A tyrosine in a loop of the target, a TfoX N-terminal domain-containing protein, stood out in the binding site: side chains from two helices of the 69-residue starting minibinder gathered around it. All structures and binding outcomes described here were computed, and none was tested by experiment.

Target sequence: MIINREKNEILYNSLISKLPEIERKGKANPYTSLNGHMFSFLDKEGKLGIRMSEDDKAAFENKYNSPPFIQYNAVMRGYVTVPQELLENTSELLPYIKKSIVFIKSLKPKPTSKKK

Starting binder sequence: SRKETIEKIKIIKILIAKIKILIKKGKNDEAFKIYKSAMEELGKIPNKEKETFLPDLVELGSELEDLLQ

The two are predicted to dock like this:
């Protein structure tokens, strides 16, 4: 399987653009966060990781037979790897990132820089 | 040993906390130096033991990239 980092960034940007409350951040590694919690991350190889509840993660991994999301040779706890085919199907992927946002909103907000 | 690994994990978690404090104080260059030290220590931990802190460390790296542009 050939992963195209540039194409996957375009697909990721398109996905995030459909989430009105979310701003894509990052440059070398695009990512999203909410209330101080990162919940999606596009790595340098073009693999997309999404943070999910343990139950949603298990269901996702079973449905798509997805591998662990690996950074620095280790598992990113709480993250699933989005298969390339799903990344290329924004309408099918969108509900999963919305589930991630619901999960993130259930967590205690982290102390962050103060906004005015 | 497993005990030595646990102590190394505690050290990395302390460095992560220090990075967060330095970012909050606006000391981003200093935070980045501590981040590089934490990344060096990451390489000394068995891969399967990294997962308790790895998301925090990856998030901090992403935030520091933004802050140091």
């Amino acid at each position: 399987m050939i992963i195209n980092r540039e194409k996957n960034e375009i697909l990721y940007n398109s996905l995030i653009s459909k989430l009105p409350e979310i701003e894509r951040k990052g440059k070398a590694n695009p990512y999203t966060s909410l209330n101080g919690h990162m919940f999606s991350f596009l790595d340098k190889e073009g693999k997309l990781g999404i943070r999910m509840s343990e139950d949603d993660k298990a269901a996702f991994e079973n449905k798509y037979n997805s591998p662990p999301f690996i950074q620095y040779n280790a598992v990113m706890r709480g993250y699933v790897t989005v298969p390339q085919e799903l990344l290329e199907n924004t309408s099918e992927l969108l509900p999963y990132i919305k589930k991630s946002i619901v999960f993130i909103k259930s967590l205690k907000p982290k102390p962050t820089s103060k906004k005015k | 040993s497993r005990k030595e690994t646990i102590e190394k994990i505690k050290i990395i978690k302390i460095l992560i906390a220090k990075i967060k404090i330095l970012i909050k104080k606006g000391k981003n260059d200093e935070a980045f130096k501590i981040y590089k030290s934490a990344m060096e220590e990451l390489g000394k931990i068995p891969n399967k033991e990294k997962e308790t802190f790895l998301p925090d460390l990856v998030e901090l790296g992403s935030e520091l990239e933004d802050l140091l542009q």

That tyrosine, target Y72, met binder M39 and L42 from helix 2 and K50, L54 and V58 from helix 3. Helix 3 supplied most of the interface, covering target F41 and M76, pairing D56 and E59 with target K110, and reaching target G26, A28 and Y31 near its end. The starting design served as the first lead, and each variant was built on and compared with the current lead. All edits refer to the binder.

## Variant 1

D56E+V58L, both in helix 3, was predicted to weaken binding. The larger L58 retained target F41, Y72 and M76 and added Q71, but E56 lost the salt bridge to target K110. Binder E59 also let go of target K110 and M38. These losses may have outweighed the new contacts, although neither edit was tested alone.

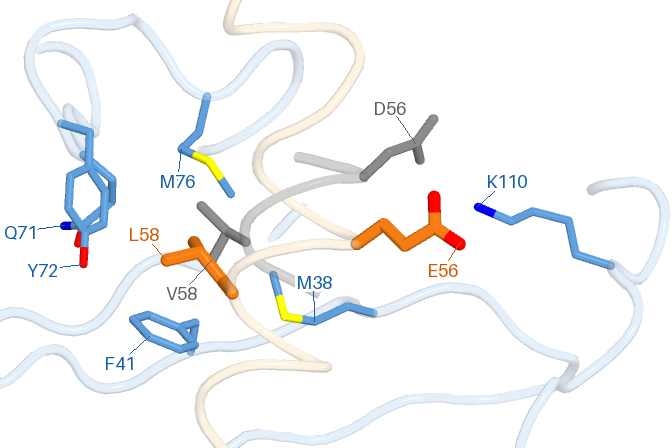
D56E+V58L near target F41, Y72, M76 and K110, with old side chains in gray, new ones in orange and target residues in blue. Dashes in these pictures mark polar contacts in a single prediction; the text follows the consensus of the predictions, so the two can differ.

## Variant 2

With L42K+V58A, the binder was predicted to bind much more weakly. In helix 3, A58 still reached target F41 but no longer Y72 or M76. In helix 2, K42 stayed against target Y72, putting a charged residue where a nonpolar one had been. Thinner hydrophobic packing probably contributed, as did binder E59 losing its salt bridge to target K110.

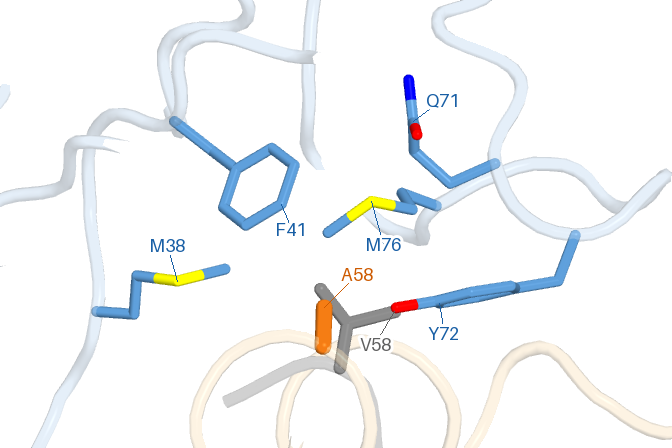
V58A among target M38, F41, Q71, Y72 and M76.

## Variant 3

The helix 3 pair P55A+E65M left predicted binding about the same and was not kept. A55 only grazed target M76 and R77, where proline had rested against M76. M65 gave up contact with target K27 and A28, including a backbone hydrogen bond, which suggests that these contacts mattered little.

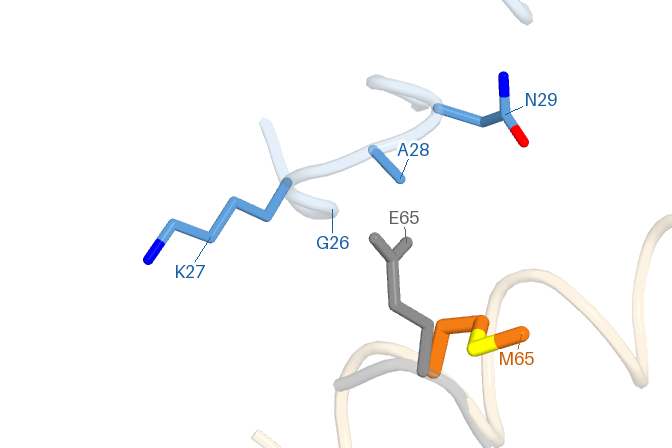
E65M beside target G26, K27, A28 and N29.

## Variant 4

K50F+D66Y was predicted to weaken binding greatly, and the binder could not be placed reliably. In helix 3, K50 had hydrogen-bonded to the backbone of target Y72, and D66 to target Y31 and the G26 backbone. Bulky rings may have suited these polar contacts poorly, but which edit mattered was unclear.

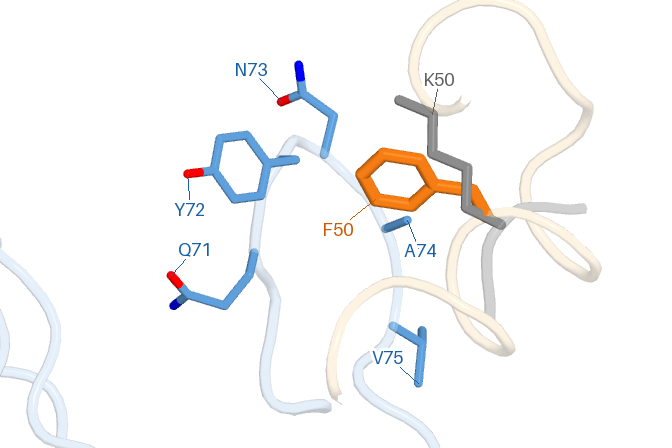
K50F near target Y72, N73 and A74, with the variant laid onto the earlier design's pose.

## Variant 5

Predicted binding fell sharply with M39Y+N47H. M39 in helix 2 had lain against target Y72, and N47 in helix 3 against target N73. Two new rings might have crowded this target loop, although the model gave no dependable arrangement in which to check.

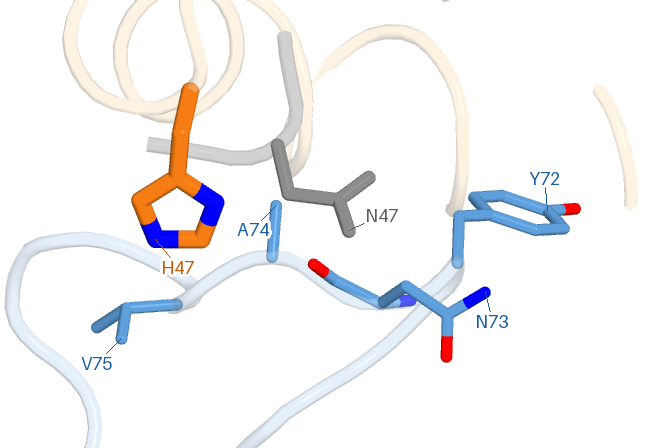
N47H next to target Y72, N73, A74 and V75.

## Variant 6

The M39V+E51S variant was predicted to bind far more weakly. V39 still touched target Y72, while S51 in helix 3 traded contact with target V75 for a hydrogen bond to R77. Binder Y35 gained a hydrogen bond to target Y72, and binder E59 lost its bond to the target M38 backbone. These mixed changes did not explain so large a drop.

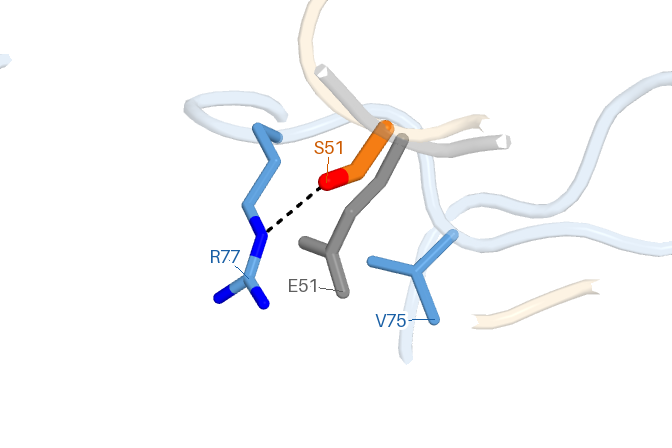
E51S with target V75 and R77.

## Variant 7

K24E+P55I was predicted to strengthen binding and became the current lead. I55 kept the contact with target M76 and extended to Y79, whereas position 24 in helix 1 merely lost a glancing contact with target P111. Isoleucine offers more nonpolar surface than proline and restores a backbone amide to helix 3. That made P55I the likelier cause, although the edits were not separated.

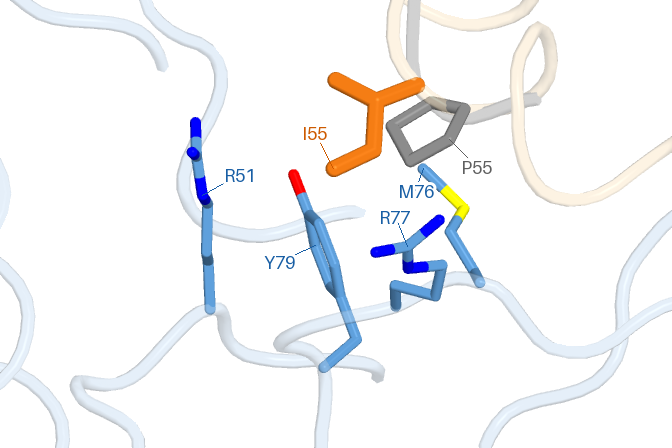
P55I near target R51, M76, R77 and Y79.

## Variant 8

For L54F+E65M, the prediction was much weaker binding, with no trustworthy placement of the binder. L54 had nestled among target Q71, Y72, A74 and M76, and E65 had bonded to the target A28 backbone. Because E65M had been tolerated in variant 3, the more plausible problem was a phenyl ring too large for the space at 54.

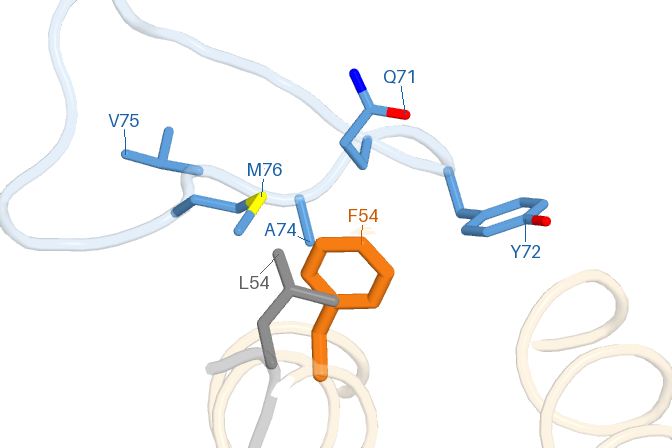
L54F among target Q71, Y72, A74 and M76.

## Variant 9

With Y35R+L54I+S62E, the binder was predicted to bind more tightly, and all three edits joined the current lead. In helix 3, S62 had touched only target Y31. The longer E62 lay against target N29, Y31 and F41 and hydrogen-bonded to both the backbone and side chain of N29. I54 kept leucine's partners, and R35 in helix 2 brushed target Y72 as the tyrosine had.

Binder V58 gained target Q71 and binder D66 bonded to the target K27 backbone, while binder K50 and E65 lost their hydrogen bonds. The reach of E62 offered the clearest explanation, though no edit was isolated.

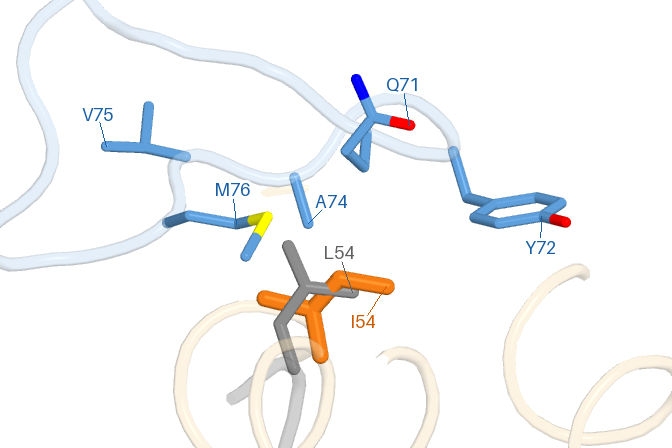
L54I beside target Q71, Y72, A74 and M76.

## Variant 10

K20D+I45E+G61V was predicted to weaken binding severely. The binder shifted, bringing D20 of helix 1, previously without a stable partner, to target A74, V75 and R77. V61 in helix 3 newly met target Y72, while loop position 45 stayed off the interface. Binder M39, N47 and K50 lost their hold on the target loop, and a new salt bridge to target R77 apparently did not compensate.

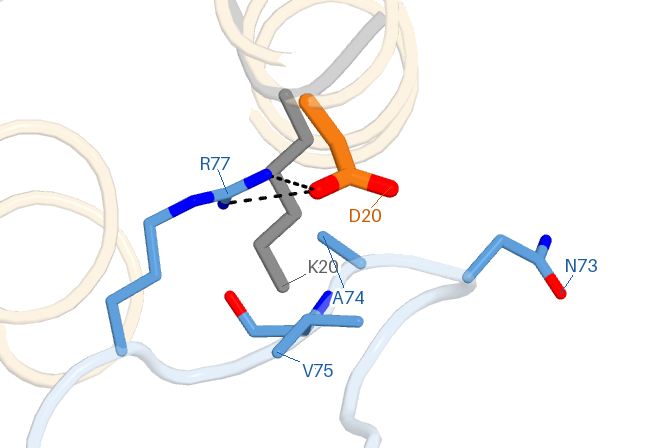
K20D near target A74, V75 and R77, with the old binder laid onto the new pose.

## Variant 11

Much weaker binding was predicted for I45E+N47S+I55E. S47 hydrogen-bonded to the backbone of target N73, and E55 kept target M76 and Y79 while bonding to the R77 and G78 backbones. E45 had no lasting target partner. The contacts alone did not explain the loss. Possible causes were the cost of stripping water from a charge at 55 and disturbance of the binder's own fold at 45.

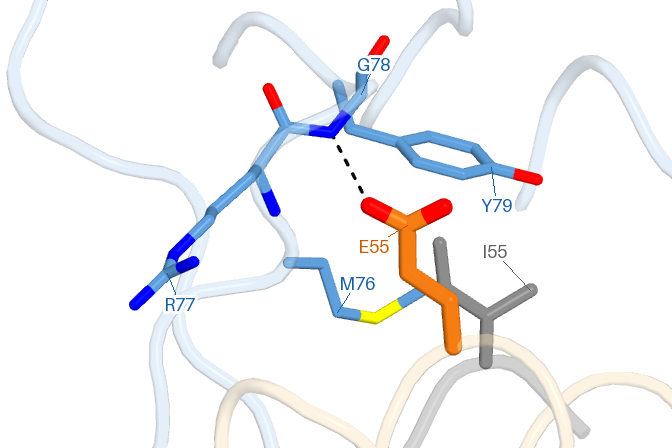
I55E alongside target M76, R77, G78 and Y79.

## Variant 12

I45E+I55E+E59W greatly weakened predicted binding and left the binder's position uncertain. The variant replaced two isoleucines with charged residues, one of them at the contact with target M76 and Y79. It also removed the helix 3 carboxylate that had linked target K110 and the M38 backbone. Any of these changes could have contributed.

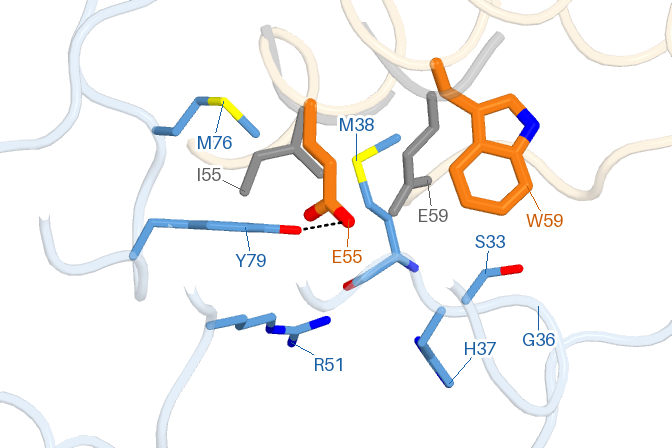
I55E+E59W near target G36, M38, M76 and Y79.

## Variant 13

The binder carrying K20D+I55E+E59W was predicted to bind more weakly. D20 stayed clear of the target, and E55 remained against target M76 and Y79. W59 covered target Y31, G36 and M38 but lacked the glutamate's hydrogen bond and salt bridge, and binder V58 lost target M76. The drop was smaller than in variant 12, which had I45E instead of K20D, hinting that I45E carried its own cost.

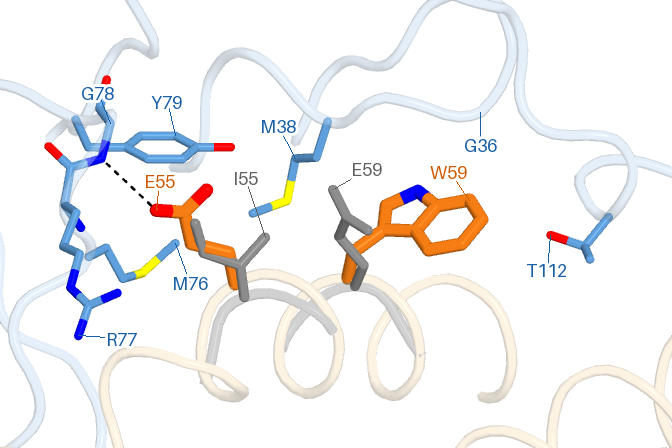
I55E+E59W with target G36, M38, M76, Y79 and T112.

## Variant 14

I54Q+I55E+E59F was predicted to weaken binding by a wide margin. Q54 bonded to the target Q71 backbone but lost Y72, and E55 formed a salt bridge with target R51. F59 spread over target Y31, S33, G36 and M38 without the former polar links, while binder V58 lost target M38 and Q71. Swapping polar and nonpolar character at these positions seemed to mismatch the surface.

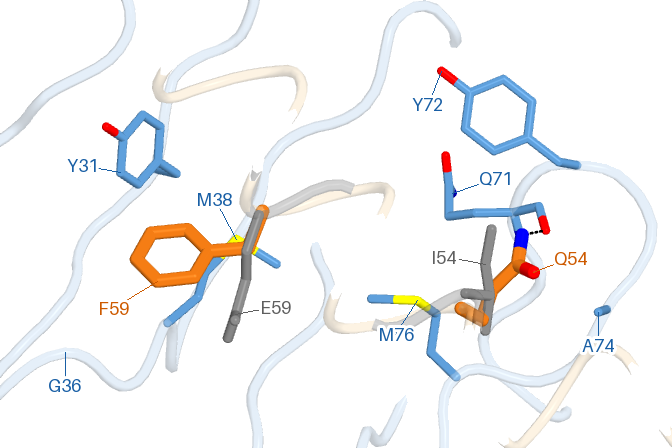
I54Q+E59F near target Y31, M38, Q71, Y72 and M76.

## Variant 15

With I45E+I55E, predicted binding was far weaker, and no reliable complex emerged. I55 had covered target M76 and Y79, whereas I45 had made no stable target contact and may have supported the binder's fold. The pair thus sufficed for a large loss without the additional edits of variants 11 and 12, though each one's share remained unknown.

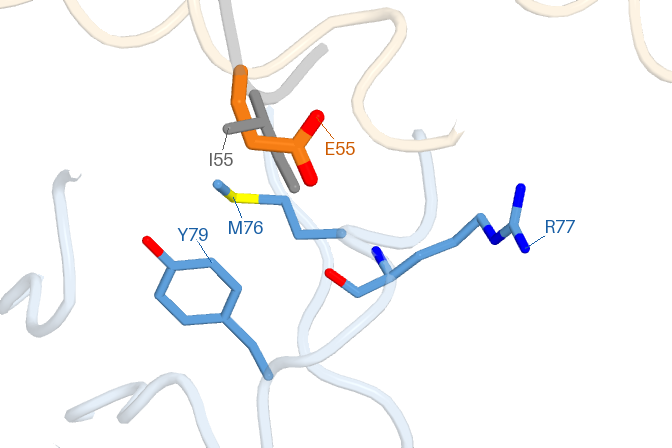
I55E beside target M76, R77 and Y79.

## Variant 16

E59W+E62S was predicted to weaken binding. W59 touched a broad patch of target Y31, S33, G36, H37 and M38 but lost the polar links to M38 and K110. S62 retained only target Y31, giving up N29 and F41, and binder V58 slipped from target M38 and M76. Wider aromatic contact apparently could not replace the two glutamates.

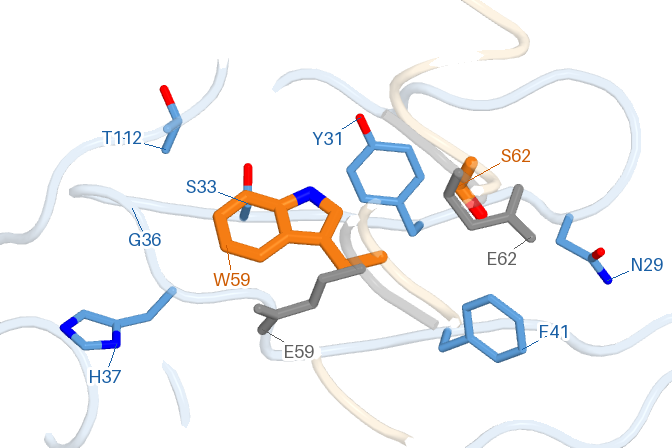
E59W+E62S near target N29, Y31, G36, H37 and F41.

## The resulting design

The best design was variant 9, which carried K24E+Y35R+L54I+P55I+S62E relative to the start. It was predicted to bind much more tightly than the starting binder, and its interface was modelled with confidence.

Final binder sequence: SRKETIEKIKIIKILIAKIKILIEKGKNDEAFKIRKSAMEELGKIPNKEKETFIIDLVELGEELEDLLQ

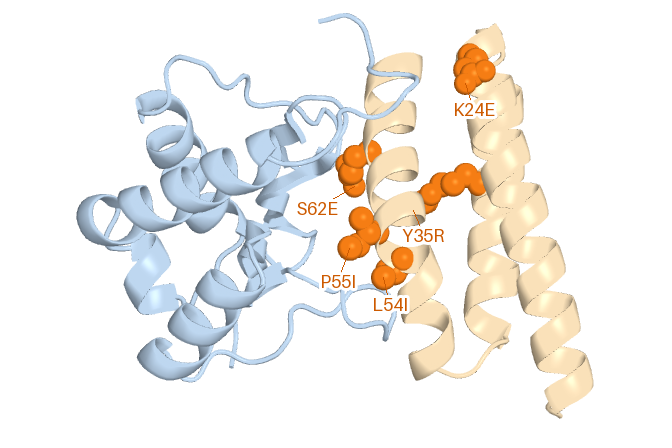
The final complex, with the target in pale blue, the binder in pale orange and side chains that differ from the start as orange spheres.

The predictions favored an interface carried by helix 3, with a nonpolar center of moderately sized side chains. Binder I54 fitted against target Q71, Y72, A74 and M76, binder I55 covered target M76 and Y79, and binder V58 spanned target M38, F41, Q71, Y72 and M76. Around this center, binder M39, N47, K50 and E51 followed the target loop from Y72 to R77.

Farther along the helix, the predictions favored acidic side chains with specific partners: E59 for target K110 and the M38 backbone, E62 for target N29, and D66 for target Y31 and the G26 and K27 backbones. Binder position 65 appeared more tolerant.

They disfavored variants with aromatic rings at binder positions 54 or 59, glutamine at 54, glutamate at 45 or 55, or either alanine or leucine at 58, though all of these came with other edits. New contacts often appeared even as predicted binding fell, and the favored designs were those that extended the interface while preserving both its nonpolar center and its acidic anchors.